User: The target is SH3 domain-binding glutamic acid-rich-like protein 2 from Bos taurus.

Target sequence: MVIRVFLASSSGFVAIKKKQQDVVRFLEANKIEFEEVDITMSEEQRQWMYKNIPPEKKPAQGNPLPPQIFNDDQYCGDYDSFFESKESNTVFSFLGLKSQLASKAES

Starting nanobody, numbered sequentially: DVQLVESGGGLVQPGGSLRLSCAASGFTFSSYDGGWFRQAPGKEREFIGAILGGSGLIFYAVSVKGRFTISRDNSKNTLYLQMNSLRPEDTAVYYCAATPPAKDPNSDVKVYWGQGTLVTVSS

Structure prediction before any mutation:
């Protein structure tokens, strides 16, 4: 299972850039395997992202605000969902990963 | 010299519409990212949406999704914000912003701001 973070790496606006960095830095700090998918570099990947976000969470116009987070093909959420999952200590569940406590107990 | 000049603000009734314009000089919106922000009294500046230079991809904040539309006219070097179904909580000073594309994730990029245009939504 590989976490995928869809982002717009060329954006200079802090409102986009900072949120993308926060997600990436969190994944790096927790040694979670992930890949960045730059939607400004691939129309195919951007269309895949749009098609695979649940219909009720899709924008009426334009593109979903990056970052958008997937586990393989399963949608996890956006930055706000990610931030709330950190605040409530449910971020591994949000990412569709086994709890570190559950994994430790099983080993 | 980079300059951004907003226009189109004013007083409008709830449910009404306004179109804001942002004329730019010293750069092009086809190469720089263009964005709209707003700031209500006593609140922090809030991101509304952006159109990326080069790609032209458009993004919106959740709070205004479906009611506001960003567009640009490259021949006039002008960024627009069409606001529909306006509510009293949309009352704010609206700012046009522009920034060059980031060269790398750690580079600081300058954000250029207009002077702002006041939008008041009240009966």
């Amino acid at each position: 299972m590989v976490i995928r973070v869809f982002l717009a790496s060329s954006s200079g606006f802090v409102a986009i850039k900072k949120k993308q960095q926060d997600v990436v830095r969190f994944l790096e700090a927790n040694k979670i395997e992930f890949e960045e998918v730059d939607i400004t570099m691939s129309e195919e990947q951007r269309q895949w992202m749009y098609k695979n976000i649940p219909p009720e969470k899709k924008p009426a116009q334009g593109n979903p605000l990056p970052p958008q987070i997937f586990n393989d093909d399963q949608y996890c959420g956006d930055y706000d969902s990610f931030f709330e999952s950190k605040e409530s200590n449910t971020v591994f569940s949000f990412l569709g990963l086994k709890s570190q406590l559950a994994s430790k107990a099983e080993s | 010299d980079v300059q951004l000049v907003e226009s189109g603000g004013g007083l409008v009734q709830p449910g009404g519409s306004l179109r804001l314009s942002c004329a730019a000089s010293g750069f092009t919106f086809s190469s720089y990212d263009g964005g709209w922000f707003r700031q209500a009294p006593g609140k922090e500046r809030e991101f509304i949406g952006a159109i990326l230079g080069g790609s032209g991809l458009i993004f919106y904040a959740v709070s205004v999704k479906g009611r506001f539309t960003i567009s640009r006219d490259n021949s006039k070097n002008t960024l627009y914000l069409q606001m529909n179904s306006l509510r009293p909580e949309d009352t704010a000073v609206y700012y046009c912003a522009a920034t060059p594309p980031a060269k790398d994730p750690n580079s600081d990029v300058k954000v250029y701001w207009g002077q702002g245009t006041l939008v008041t939504v009240s009966s």

Advisor: All structures and binding effects discussed here are predicted by computation rather than measured.

User: What do the binder substitutions L57S, F59W, P100Y and P105Q do together?

Advisor: The design ranks far lower than the start, which remains the parent sequence. In the parent's CDR2, L57 rests on target I39, T40 and R46, and F59 on target I39, N63, L65 and P66. The variant has no reliable pose, so disruption of this patch is only a guess, and no single substitution can be blamed.

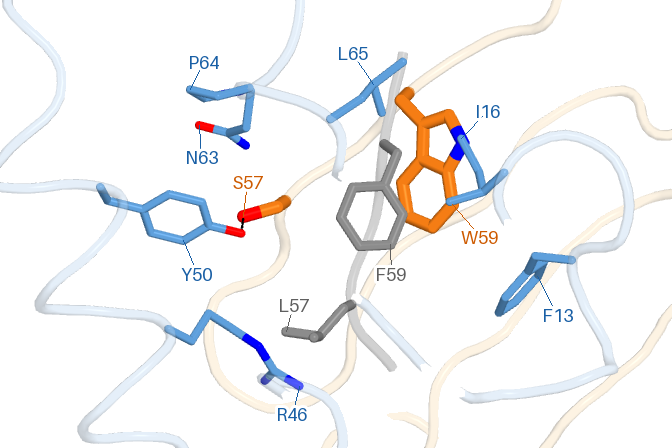
Binder F59W and L57S, old side chains gray and new ones orange, with target residues including R46, N63 and L65 in blue. Dashes in these pictures mark polar contacts in a single prediction; the discussion ignores those that don't recur across predictions.

User: What about D104G and N106Y in CDR3?

Advisor: This step ranks about the same and is not kept. The light contact at binder position 104 moves from target K17 to S9. N106 has no stable partner, whereas Y106 lies against target Q21 and hydrogen-bonds to E36. Contacts lost elsewhere, with target Q61, N63 and L65, may offset that gain.

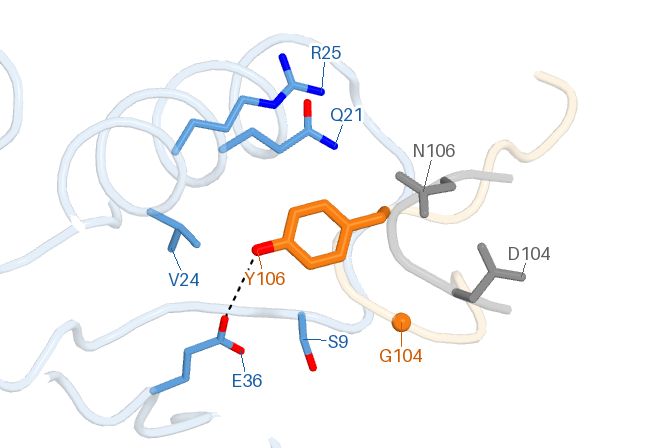
Binder N106Y and D104G with target S9, Q21, R25 and E36.

User: And N106Y paired with P100E?

Advisor: The prediction comes out level, so the parent sequence stays. Binder position 100 only grazes target G12 with either side chain, and this time Y106 merely brushes target K17 and Q21. Neither new residue finds a substantial contact.

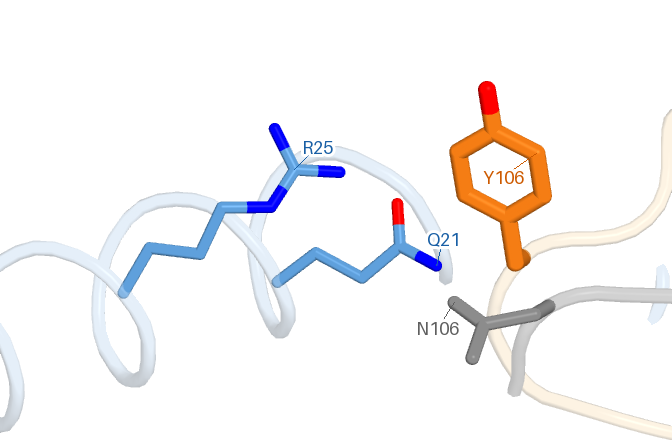
Binder N106Y with target Q21 and R25.

User: How does I58Q fare?

Advisor: It is expected to hurt and is dropped. Binder I58 hydrogen-bonds to target N63 through its backbone, which glutamine could also do in principle. The branched isoleucine may help hold that backbone in shape, but the variant cannot be placed with confidence, so the cause is uncertain.

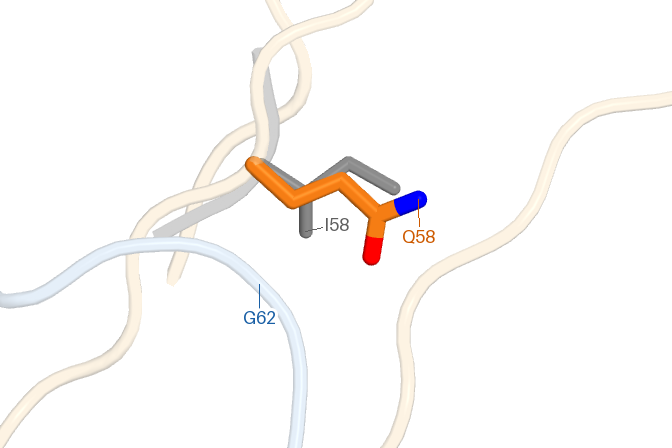
Binder I58Q with target G62.

User: What happens with A97L?

Advisor: The ranking hardly moves, and A97 stays. Both alanine and leucine sit against target F13, so there seems to be room for a larger nonpolar group beside that ring, with no net reward for filling it.

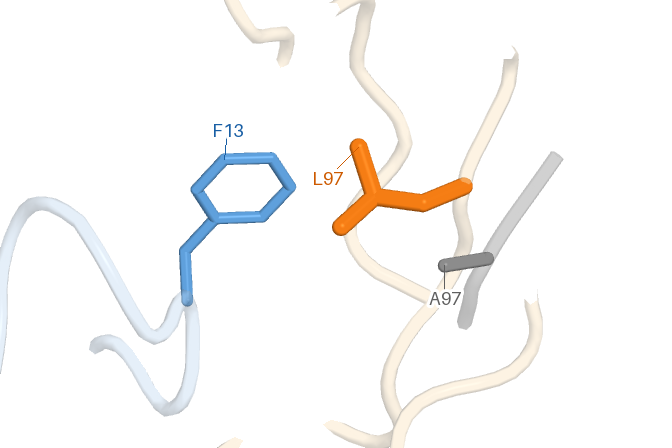
Binder A97L with target F13.

User: Suppose L52T, T99P, A102L and N106Q come together?

Advisor: The calculation has no real preference, leaving the parent sequence in place. Binder L102 lies across target S10, S11 and G12, where A102 makes a backbone hydrogen bond to S10. P99 keeps the contacts of T99 with target G12 and F13, T52 gives up the leucine's contact with target S11, and Q106 finds no partner. The gains and losses appear to cancel.

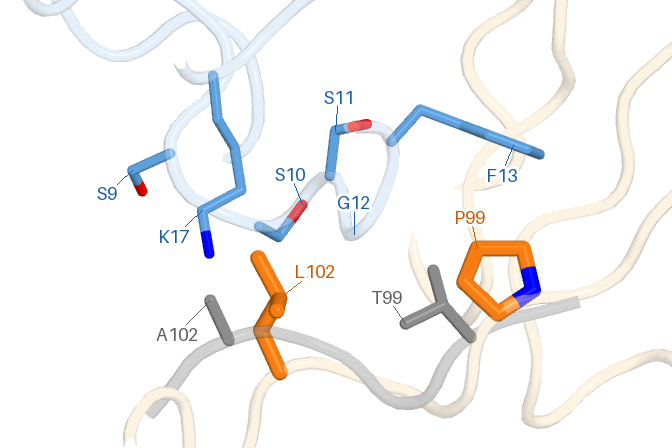
Binder A102L and T99P with target S10, S11, G12 and F13.

User: What do A50M and F59Y do?

Advisor: They come out far behind in the prediction and are discarded. In the parent, A50 meets target F13, and F59 sits on the largely nonpolar patch around target I39 and L65. Methionine might crowd the first site, or the tyrosine hydroxyl might suit the second poorly, but there is no dependable pose to check either idea.

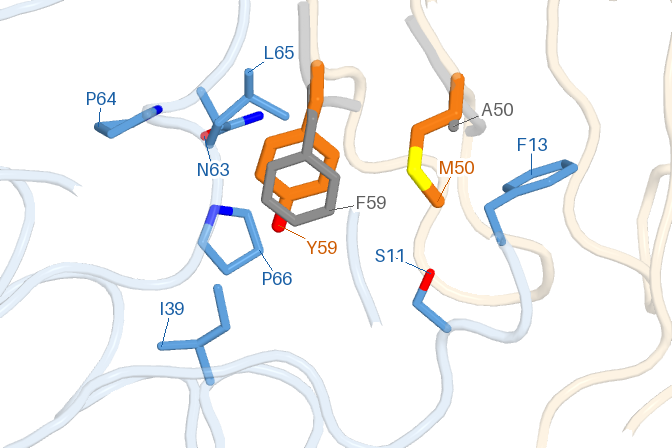
Binder F59Y and A50M with target F13, I39, N63 and L65.

User: And S55D?

Advisor: It ranks lower, so serine stays. Binder S55 lightly touches target T40, while D55 has no lasting contact, and nearby binder L57 loses its contact with target I39. A charge with no partner may unsettle this part of CDR2.

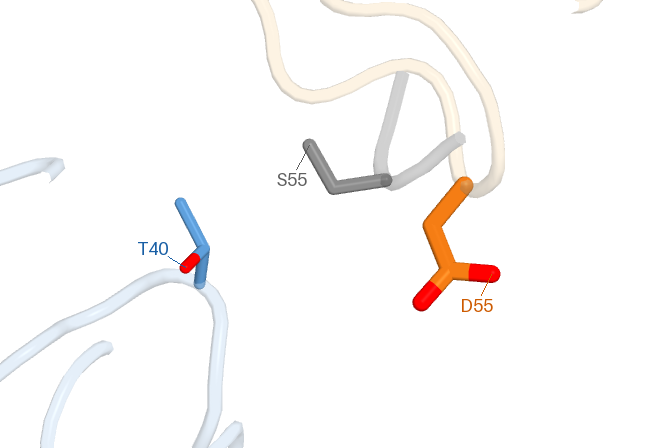
Binder S55D with target T40.

User: What is the effect of P105L?

Advisor: It ranks far higher and becomes the parent sequence. Binder P105 offers only backbone hydrogen bonds to target K17 and Q21. Leucine keeps these, nestles against target S9 and the helix residues Q20, Q21 and V24, and adds a backbone hydrogen bond with S9. The likely reasons are its longer nonpolar side chain and the backbone NH that proline lacks. Elsewhere, binder N106 now hydrogen-bonds to target R25, and binder V111 reaches target F13.

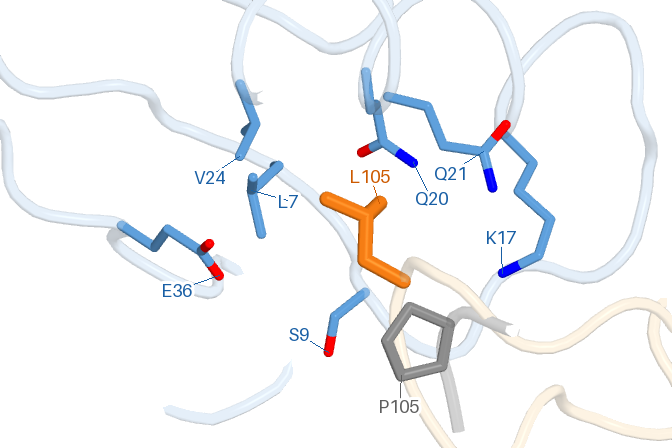
Binder P105L with target S9, K17, Q20, Q21 and V24.

User: From there, what about G34L, K103R, L105Y and S107G?

Advisor: This step is strongly disfavored by the calculation and is not kept. Binder Y105 still engages target K17 and Q21, but loses the leucine's contacts with S9, Q20 and V24. Binder F47 also leaves target A15 and I16. Contacts at the other substituted positions are unchanged, which suggests the ring fits poorly, though it is not tested alone.

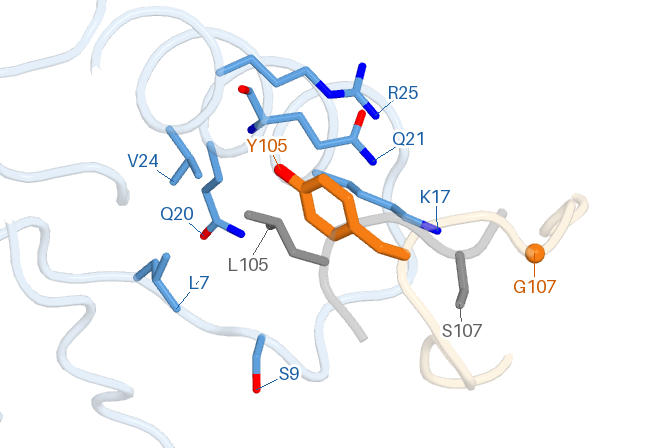
Binder L105Y and S107G with target S9, K17, Q21 and V24.

User: How about G34L, I58T, L105I and N106E?

Advisor: The set comes out behind in the prediction, so the parent sequence holds. The contacts do not clearly explain why. Binder T58 keeps the backbone bonds to target N63, and E106 forms a salt bridge with target R25. I105 touches target L7, S9 and V24 but no longer packs against Q20 and Q21, which is one possible cost.

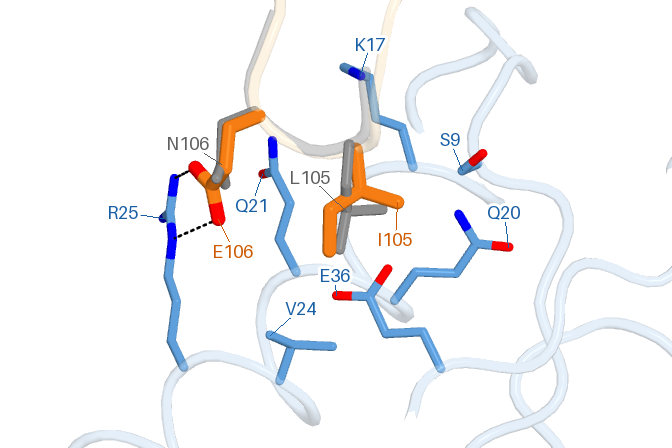
Binder L105I and N106E with target S9, Q20, V24 and R25.

User: And G34L with N106Y?

Advisor: This pair ranks slightly higher, and both substitutions enter the parent sequence. Binder Y106 trades the asparagine's hydrogen bond to target R25 for packing against Q21 and R25, whose long side chains can support a ring. Position 34 only skims target F13 before and after. Tyrosine is the more visible change, but the credit cannot be divided.

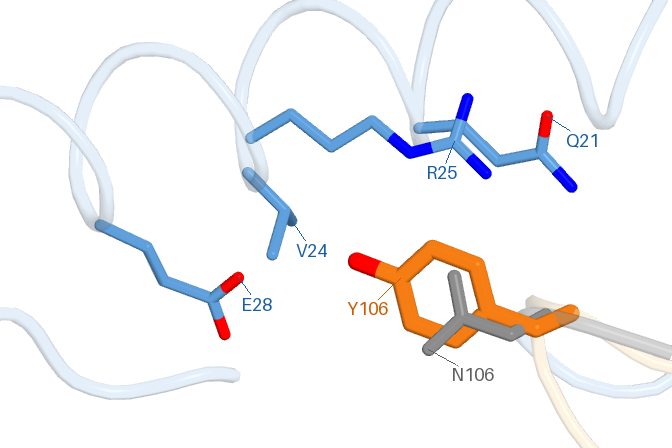
Binder N106Y with target Q21, V24, R25 and E28.

User: What do G35V and L105T give?

Advisor: They rank about level with the parent sequence and are left out. Binder T105 keeps the backbone bonds and loses packing on target Q21 and V24, but hydrogen-bonds to target E36. V35 presses on target F13 more than glycine does, while binder D33 and F37 stop packing on that ring. These exchanges may balance.

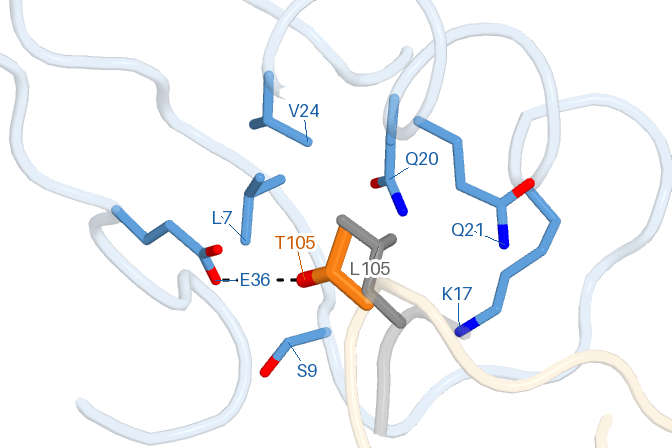
Binder L105T with target S9, Q20, V24 and E36.

User: What does S55H do?

Advisor: The calculation disfavors it, and S55 is retained. Both side chains contact target T40, but with histidine present, binder L57 loses its own contact with T40. As with S55D, a larger residue here seems to disturb L57.

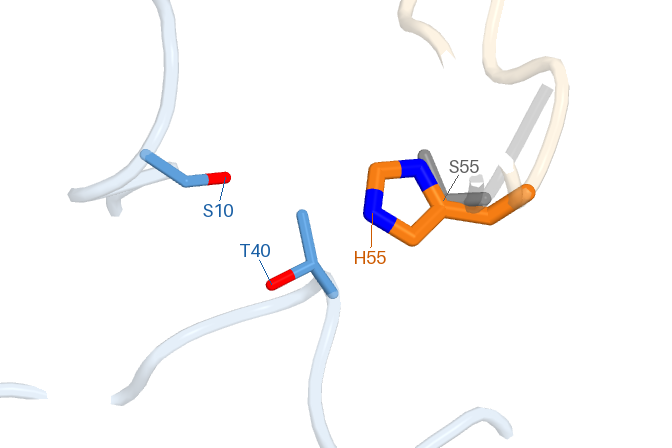
Binder S55H with target S10 and T40.

User: How do D104G and S107T compare with the parent sequence?

Advisor: They are expected to make little difference and are not adopted. Binder position 104 bonds to target K17 through its backbone, which glycine preserves, and position 107 stays at the fringe of K17 as either serine or threonine.

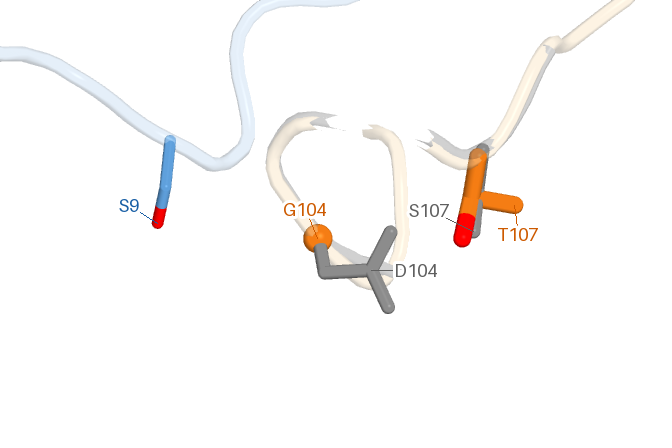
Binder D104G and S107T with target S9.

User: And V111T?

Advisor: It comes out even, so the parent sequence is unchanged. Threonine is shaped much like valine and sits on target F13 as valine does. Binder A102 gains a contact with target K17, while Y60 loses a hydrogen bond to target Q61 and L105 its packing on target S9.

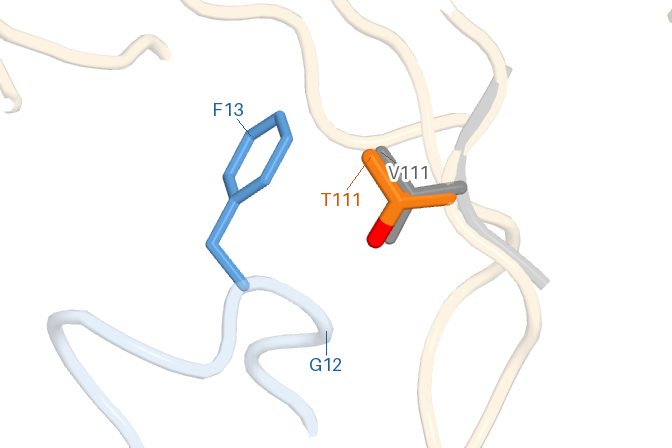
Binder V111T with target G12 and F13.

User: What about S55T, L105D, Y106S and S107G?

Advisor: This step ranks far lower and is rejected. Binder positions 105 to 107 are left without any stable contact, giving up target S9 and the helix from K17 to R25, and T55 only grazes target T40. Replacing leucine and tyrosine with short, charged or polar groups plausibly removes the surface that holds this loop against the helix.

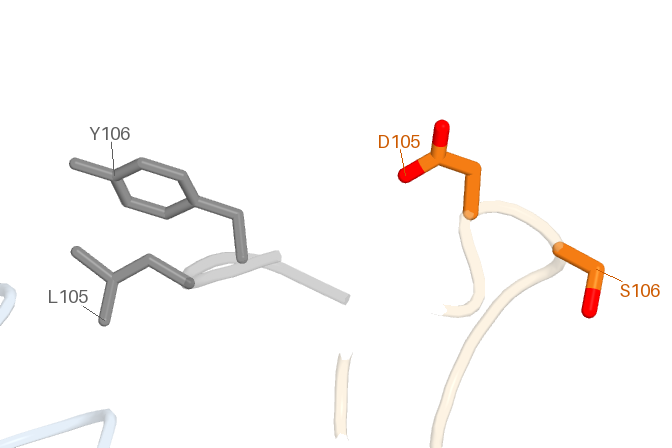
Binder L105D and Y106S, with the old binder laid onto the new pose and no target residue close enough to draw.

User: What happens when P100E, D104G, S107T and V111T are combined?

Advisor: The combination comes out ahead in the prediction and becomes the parent sequence. The contacts do not account for this. E100 still skims target G12, G104 keeps its backbone bond to target K17, T107 brushes K17, and T111 rests on target F13. Binder F47 gains target L65, while L105 loses target S9 and Y60 its hydrogen bond to target Q61. Each substitution appears in an earlier neutral step, so small effects may be adding up, perhaps through loop shape.

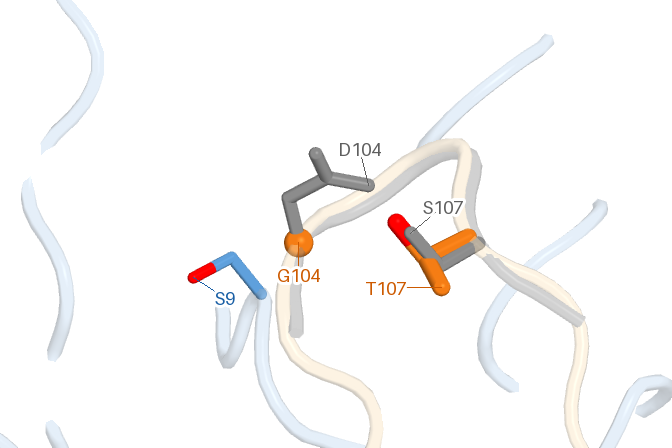
Binder D104G and S107T with target S9.

User: Which design is best overall?

Advisor: The one carrying G34L, P100E, D104G, P105L, N106Y, S107T and V111T. It ranks far higher than the start, and its interface is predicted with confidence.

Final sequence: DVQLVESGGGLVQPGGSLRLSCAASGFTFSSYDLGWFRQAPGKEREFIGAILGGSGLIFYAVSVKGRFTISRDNSKNTLYLQMNSLRPEDTAVYYCAATEPAKGLYTDVKTYWGQGTLVTVSS

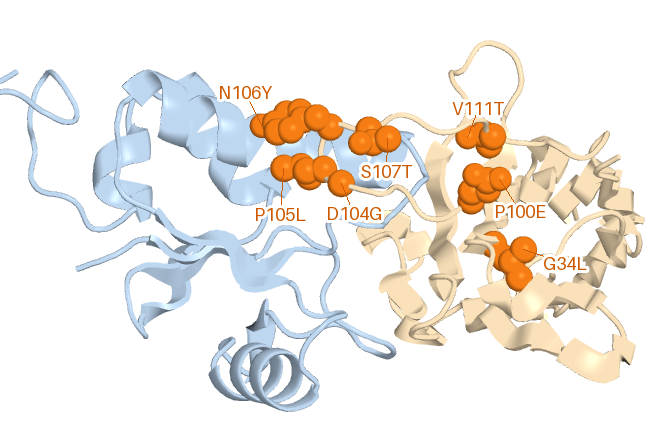
The whole final complex, target pale blue and binder pale orange, with side chains that differ from the start as orange spheres.

User: What does this target want from a binder?

Advisor: The predictions most clearly favor leucine at binder position 105, against target Q20, Q21 and V24, with backbone bonds to K17 and Q21. Threonine is tolerated there alongside G35V, while tyrosine, aspartate, isoleucine and glutamine appear only in disfavored combinations. Next to that leucine, a tyrosine at 106 covers target Q21 and R25 and may add a little.

Target F13 is surrounded by binder D33, F37, A50, A97, T99 and T111. The calculation accepts leucine at 97 and either valine or threonine at 111.

In CDR2, the predictions favor keeping nonpolar L57 and F59 on the patch around target I39, I58 with its backbone bonded to target N63, and a small serine at 55. They argue against S55D, S55H and I58Q individually, and against the combinations that enlarge F59 while enlarging A50 or shrinking L57.